Target (endoribonuclease YbeY from a Planctomycetota bacterium): MLMKKNRKIVITNEQSHVEIIPSQIKKALELIPELDNFRLSIVYVDDAEISTFNERYLKHTGPTDVLSFPISSKEGELIVSAETALREATERKIDVQGEILLYTFHGVLHLLGYDDHSDEEYKEMHAIEKKLLEQLGYTWSWDD
Starting binder, a 63-residue minibinder: MTEEEKKLKEKFRKEIEKLRKEGRPGLVIEIWSLAKKYQSLDPEAAEIFAEVFGEELAKFLVY

YbeY is a conserved bacterial enzyme involved in ribosomal RNA processing. The binder sits on a patch with a greasy, aromatic center: the target's F53, Y57 and L58 on a helix, with V43, V45, F69, I71 and I79 on neighboring strands. Charged residues, including E14, E49, R56 and E77, surround it. The binder covers this patch with a loop (G23 to G26), helix 2, helix 3 and a C-terminal tail. Everything below, structures and outcomes alike, comes from a structural model: plausible, but not tested in the lab.

Each design is compared with the parent, meaning the best design so far. A substitution is carried forward only when the design containing it becomes the new parent.

## W32L on helix 2

W32 lies in the middle of helix 2, facing the target. Is it correct to say that the W32L design outperforms the parent in binding the target?

Incorrect; it is predicted to bind far worse. W32 packs on the target's V45, E49, F53, Y57 and I79, while L32 keeps only F53 and Y57. Leucine is smaller and not aromatic, so it probably leaves part of this broad surface uncovered. Some packing by the binder's P25, L57 and V62 is lost too. The parent stays as it was.

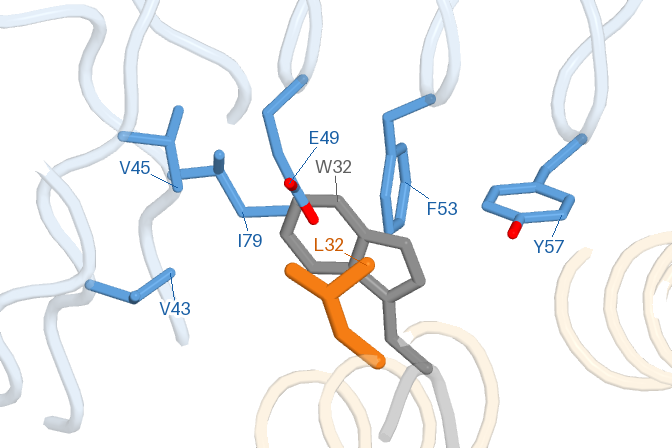
Close-up of W32L, with the old side chain in gray, the new one in orange and target residues V43, V45, E49, F53, Y57 and I79 in blue. In every panel, a dashed line is a polar contact in that particular model; some don't hold up in repeat predictions, and the text doesn't count them.

## L27I/L57I on two helices

L27 is near the start of helix 2, and its backbone hydrogen-bonds to the target's E77. L57, on helix 3, packs on the target's F53, Y57, L58 and F69. Is the L27I/L57I design going to bind the target worse?

Yes, far worse, according to the model, which can no longer place either new side chain reliably against the target. Isoleucine is as greasy as leucine but differently shaped, so fit may matter here more than greasiness. The pair doesn't show which substitution does the damage, and the parent is unchanged.

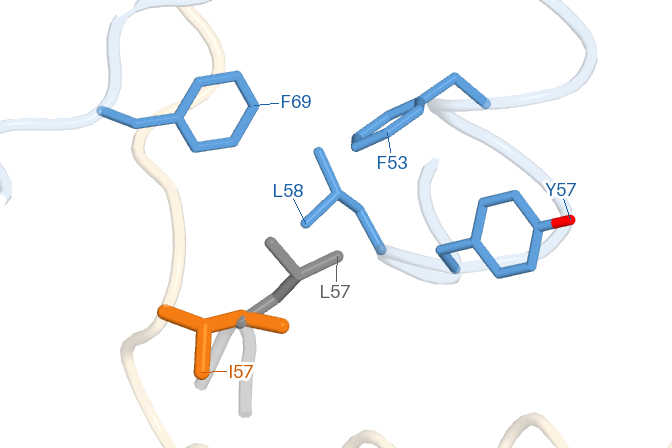
Close-up of L57I, laid onto the earlier design's pose, with target residues F53, Y57, L58 and F69.

## P25I/F53W in the loop and on helix 3

P25 is in the loop before helix 2 and packs on the target's V10 and R39. The binder's own F53, on helix 3, packs on the target's F53 and Y57. Is binding to the target enhanced by the P25I/F53W design?

No, it is predicted to be diminished. This is surprising at first, because I25 packs on more of the target (K8, V10, R39, L40 and S41) and W53 keeps both aromatic partners. The losses are nearby: G26's backbone bond to S41, I29's packing on I42 and V62's packing on L58. Bulkier side chains may disturb their neighbors, but the two substitutions can't be separated. The parent stays.

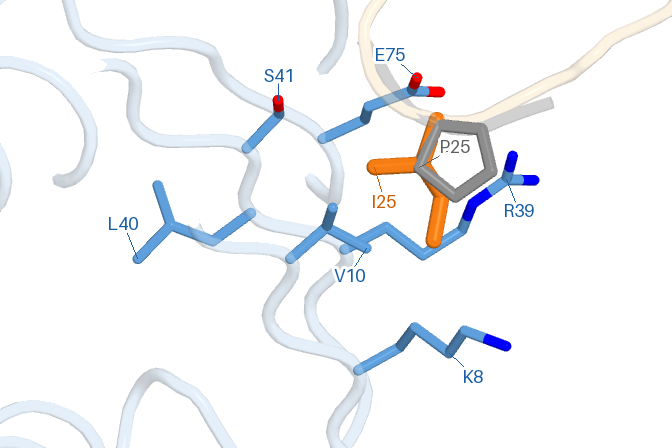
Close-up of P25I, with target residues K8, V10, R39, L40, S41 and E75.

## P25M/L27Y at the start of helix 2

Here the same loop proline becomes methionine, and L27 becomes tyrosine. Tighter or looser binding after P25M/L27Y?

Tighter, the model predicts. M25 swaps proline's packing on V10 and R39 for a backbone hydrogen bond to the target's S41, while Y27 keeps the backbone bond to E77. Elsewhere, G26 loses its bond to S41, V28 its packing on E77 and A50 its packing on R56. That list of trades doesn't explain the gain, and neither substitution can claim it alone. Both M25 and Y27 are carried into the new parent.

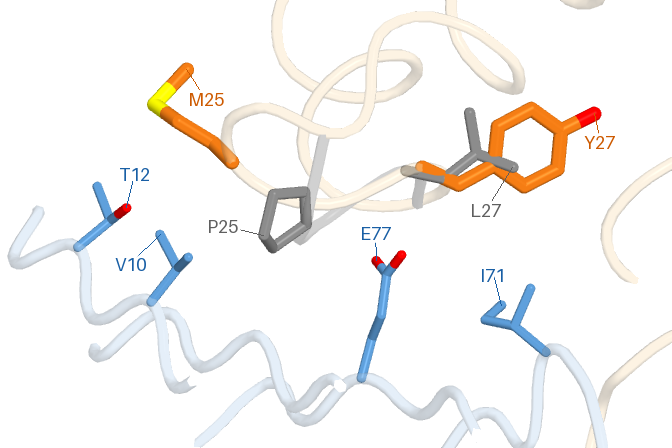
Close-up of P25M/L27Y, with the old binder laid onto the new pose and target residues V10, T12, I71 and E77.

## V62H/Y63T at the C-terminal end

These are the binder's last two residues. In the parent, V62 makes only light contact with the target's S68, and Y63 with H117. Does V62H/Y63T favor or disfavor binding to the target?

It does neither; predicted binding is about the same. H62 has no lasting contact and T63 only brushes P70, while the neighboring F60 and L61 gain packing on P70 and F69. Side chains that touch so little probably have little to lose. The parent stays.

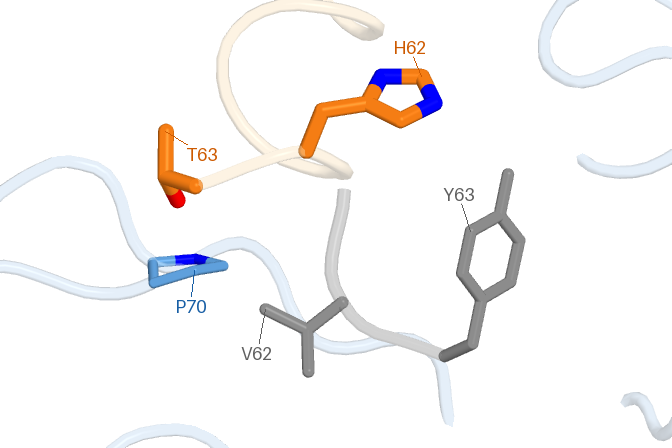
Close-up of V62H/Y63T, with the old binder laid onto the new pose and target residue P70.

## F53Q on helix 3

The binder's F53 returns, this time alone, changing to glutamine. Is it correct to say that the F53Q design outperforms the parent in binding the target?

Incorrect; it is expected to bind far worse. F53 packs on the target's F53 and Y57, whereas Q53 makes only slight contact with F53. A polar side chain is likely a poor partner for two aromatic rings. W32 gains a hydrogen bond to E49, but A35 loses its packing on Y57 and Q39 its hydrogen bond to R56. The parent keeps F53.

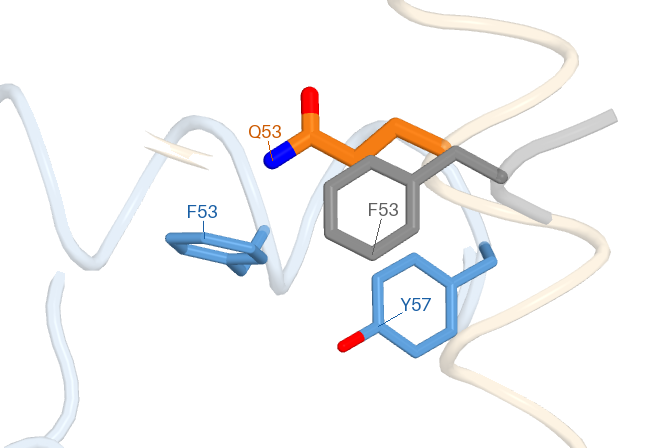
Close-up of F53Q, with target residues F53 and Y57.

## Y63Q at the last residue

Y63 is now changed by itself. Is the Y63Q design going to bind the target worse?

No, about equally well, by the model's estimate. Tyrosine and glutamine both make only light contact with the target's H117, so the swap probably costs little at this spot. W32 and F60 pick up packing on Y57 and P70, with no clear benefit. The parent is unchanged.

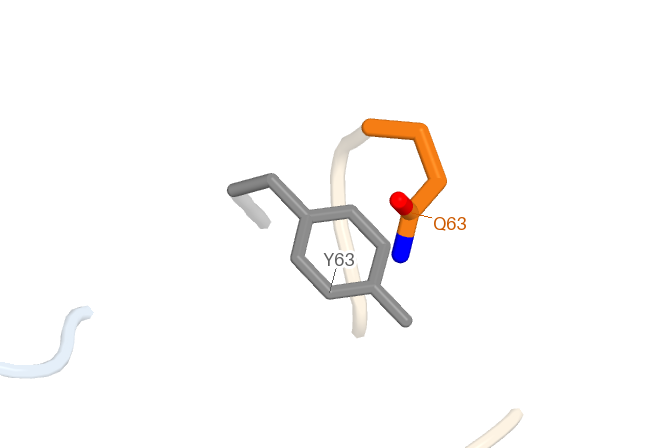
Close-up of Y63Q, with the old binder laid onto the new pose and no target residue close enough to be drawn.

## A35L/Y63H on helix 2 and the tail

A35 is a small residue on helix 2, one turn after W32, that packs on the target's Y57. Is binding to the target enhanced by the A35L/Y63H design?

No, the prediction is diminished binding. L35 still packs on Y57, H63 loses the tail's light contact and F60 gains packing on P70. The contacts don't account for the drop. The larger leucine may be crowded where alanine fits, but this pair can't prove it. The parent stays.

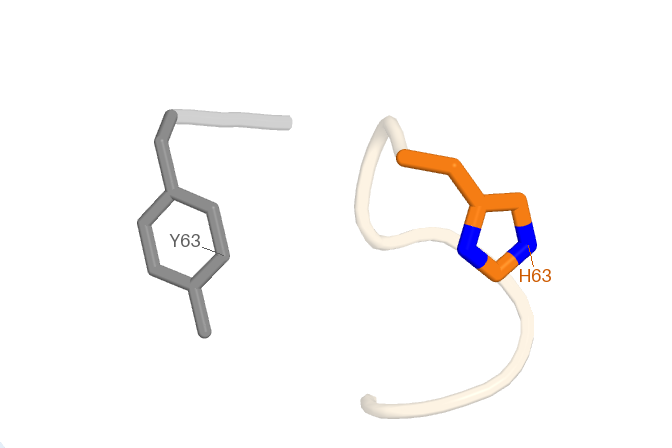
Close-up of Y63H, with the old binder laid onto the new pose and no target residue close enough to be drawn.

## M25H in the loop

M25, inherited from the P25M/L27Y design, is replaced by histidine. Tighter or looser binding after M25H?

Neither, really: predicted binding is about the same. M25's backbone bond to the target's S41 disappears, and H25 makes only light contact with V10, T12 and S41. That bond may therefore contribute little on its own. M25 stays in the parent.

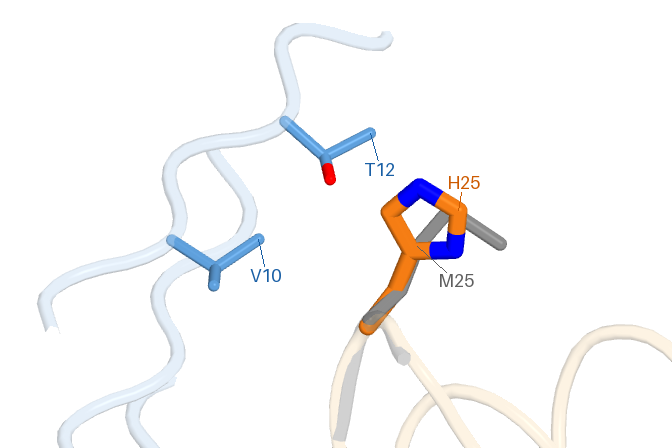
Close-up of M25H, with target residues V10 and T12.

## V28Q/L61M on helix 2 and the tail

V28 packs on the target's F53 and F69 and makes a backbone hydrogen bond to E77. L61, in the tail, has no steady contact. Does V28Q/L61M favor or disfavor binding to the target?

It strongly disfavors binding, according to the model. Q28 keeps the backbone bond and packs on F69 and E77, but loses F53. M61 adds light contact with S68 and F69, and M25 now packs on K8, V10 and R39. Meanwhile I29 loses its backbone bond to E77. Polar glutamine may suit the aromatic surface poorly, though the pair leaves the blame unassigned. The parent stays.

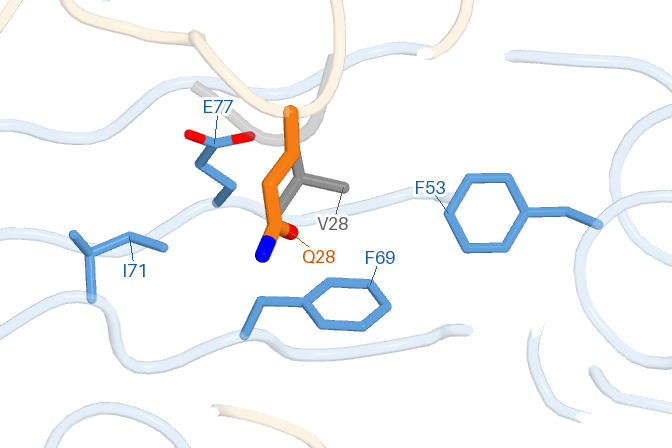
Close-up of V28Q, with target residues F53, F69, I71 and E77.

## Y27F/A46M on helices 2 and 3

Y27F removes only tyrosine's hydroxyl group. A46, on helix 3, makes light contact with the target's R56. Is it correct to say that the Y27F/A46M design outperforms the parent in binding the target?

Incorrect; it is predicted to bind far worse. Yet F27 keeps the backbone bond to E77, M46 packs on R56 and Y57, and M25 gains packing on K8, V10 and R39 while losing its bond to S41. The contacts don't explain the result, and it can't be pinned on either substitution. The parent is unchanged.

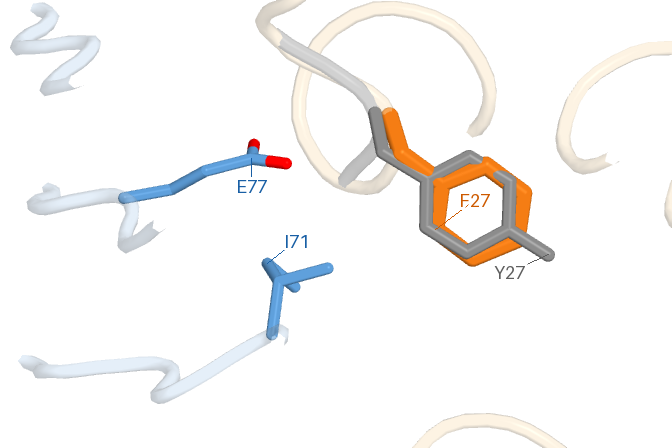
Close-up of Y27F, with target residues I71 and E77.

## L57Y on helix 3

L57, packed on the target's F53, Y57, L58 and F69, becomes tyrosine. Is the L57Y design going to bind the target worse?

Yes, far worse, the model predicts, and the new side chain has no reliable placement. Tyrosine is larger than leucine and carries a polar group, so it probably doesn't fit the space leucine fills. The parent keeps L57.

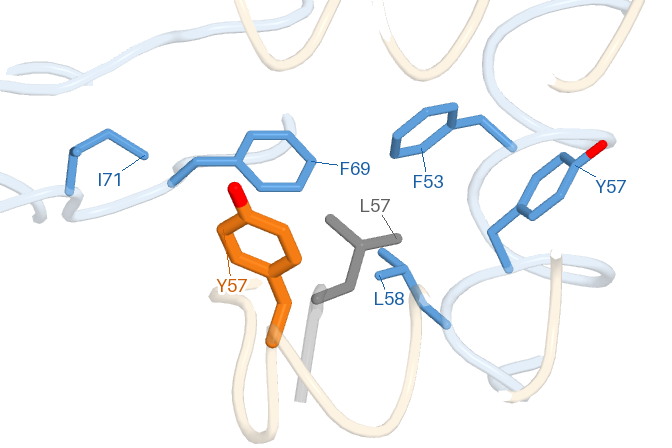
Close-up of L57Y, with target residues F53, Y57, L58, F69 and I71.

## L61Q in the tail

L61, which has no steady contact with the target, becomes glutamine. Is binding to the target enhanced by the L61Q design?

Yes, it is predicted to be enhanced. Q61 makes light contact with the target's S68 and P70, and M25 trades its backbone bond to S41 for packing on K8, V10 and R39. A polar side chain may simply suit this barely covered spot better than a greasy one. The new parent carries M25, Y27 and Q61.

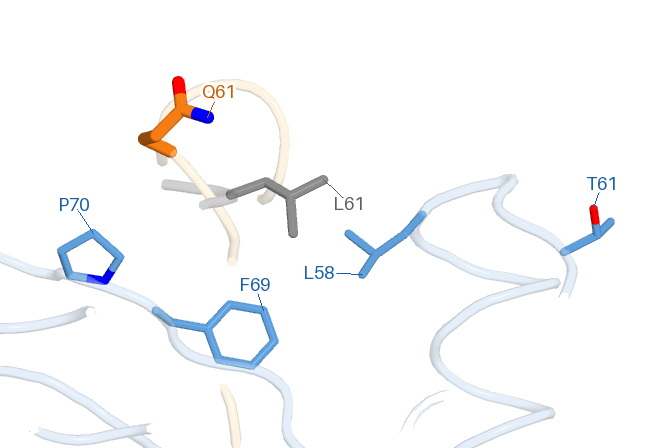
Close-up of L61Q, with target residues L58, T61, F69 and P70.

## E47D on helix 3

E47 forms a salt bridge with the target's R56. Aspartate has the same charge on a shorter side chain. Tighter or looser binding after E47D?

Neither, really; the model expects about the same binding. D47 keeps the salt bridge, so the shorter reach seems to be tolerated. The parent stays.

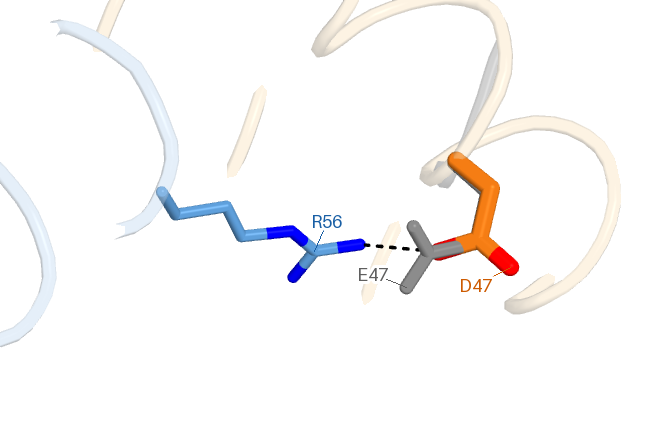
Close-up of E47D, with target residue R56.

## F60E in the tail

F60 packs on the target's I71. Does F60E favor or disfavor binding to the target?

It strongly disfavors binding, by prediction. E60 makes only light contact with P70 and I71, and a charged side chain is likely a poor match for this greasy spot. M25 regains its backbone bond to S41 but loses its packing on K8 and V10, and G23 loses its backbone bond to R39. The parent keeps F60.

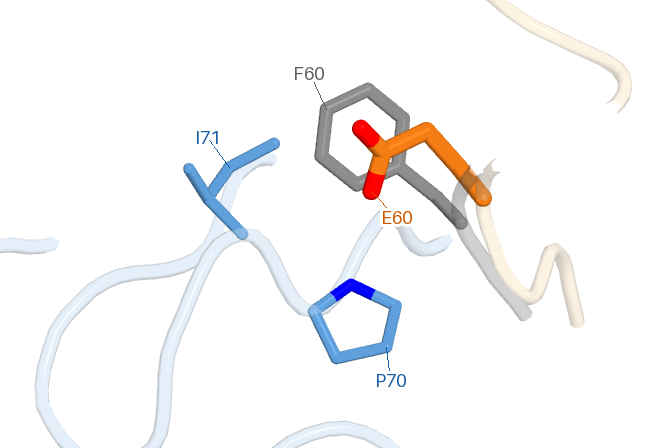
Close-up of F60E, with target residues P70 and I71.

## E47Q on helix 3

Position 47 changes again, this time losing its charge. Is it correct to say that the E47Q design outperforms the parent in binding the target?

Incorrect; predicted performance is on par. The salt bridge to the target's R56 is gone, leaving only light contact from Q47. The model seems to place little value on that charge pair. The parent stays.

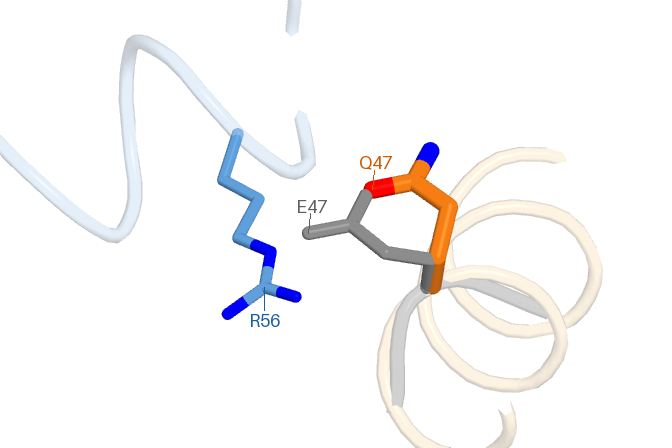
Close-up of E47Q, with target residue R56.

## I29L on helix 2

I29 packs on the target's S41 and V43, and its backbone bonds to E77. Is the I29L design going to bind the target worse?

No, about equally well, the model suggests. L29 keeps V43 and the backbone bond but loses its packing on S41, and K36 loses its salt bridge with E14. Leucine is similar in size and greasiness, which probably explains the tolerance. The parent is unchanged.

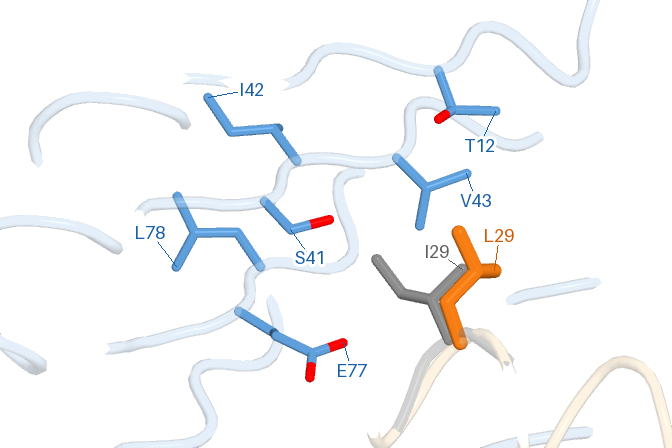
Close-up of I29L, with target residues T12, S41, I42, V43, E77 and L78.

## M25G/G26Y in the loop

This design moves the bulk along by one position. M25 packs on the target's K8, V10, R39 and L40, and G26 makes a backbone bond to S41. Is binding to the target enhanced by the M25G/G26Y design?

No, it is predicted to be diminished. G25 has no side chain to pack and bonds to S41 through its backbone instead, while Y26 packs on V10 and S41. G23's backbone bond to R39 and K36's salt bridge with E14 are lost. Tyrosine's bulk may not replace what methionine covered, but the two substitutions remain entangled. The parent stands.

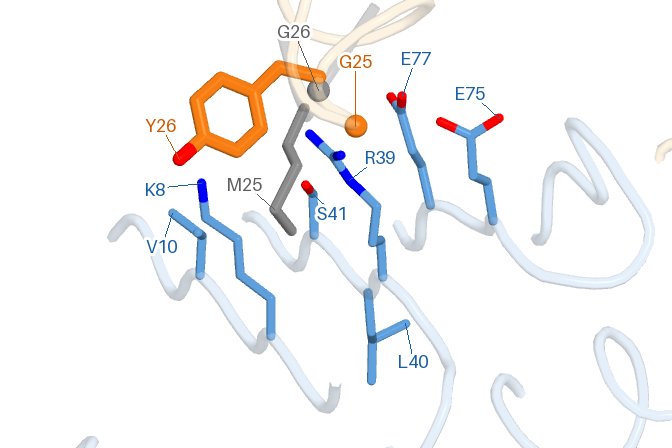
Close-up of M25G/G26Y, with target residues K8, V10, R39, L40, S41, E75 and E77.

## The best design

The best design overall is the L61Q design. It differs from the start by P25M, L27Y and L61Q, and is predicted to bind better than the start.

Final binder: MTEEEKKLKEKFRKEIEKLRKEGRMGYVIEIWSLAKKYQSLDPEAAEIFAEVFGEELAKFQVY

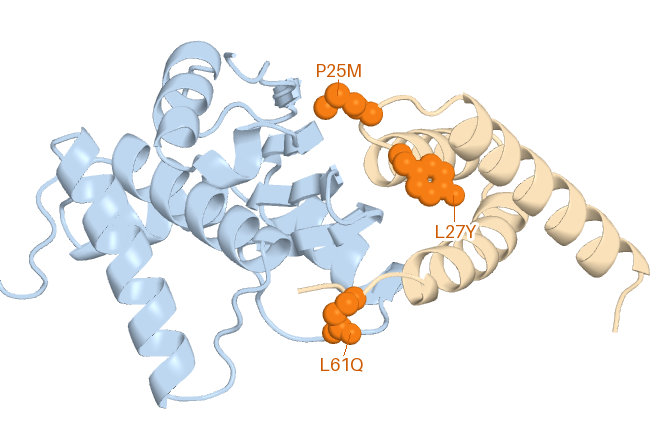
The whole final complex, with the target in pale blue, the binder in pale orange and the side chains that differ from the start as orange spheres.

## What this target wants from a binder

The predictions favor a greasy, well-shaped core over the target's F53, Y57, L58 and F69. Position 32 wants a broad aromatic: tryptophan reaches across to V45 and I79, and leucine falls far short. Position 53 wants an aromatic too. Glutamine fails there, while tryptophan was tried only alongside P25I, in a design that came out worse. Position 57 wants leucine; tyrosine fails alone, and isoleucine fails as part of a pair. Position 60 wants a greasy side chain against I71, not a charged one.

Other positions carry more doubt. Valine at 28 and alanine at 35 look worth keeping, but their replacements were tested only in pairs. Tyrosine at 27 belongs to an improved pair and phenylalanine to a poor one, so its own contribution is unclear. Methionine and histidine look equivalent at 25, and the glycine at 26 is best left alone until it is tested separately.

The edges are more forgiving. Position 29 accepts isoleucine or leucine, position 47 accepts glutamate, aspartate or glutamine, and the last residue tolerates change. Position 61 favors glutamine over leucine. The main things to avoid are polar or charged side chains against the greasy center, and judging a design by its number of contacts: several designs gained contacts and were still predicted to bind worse.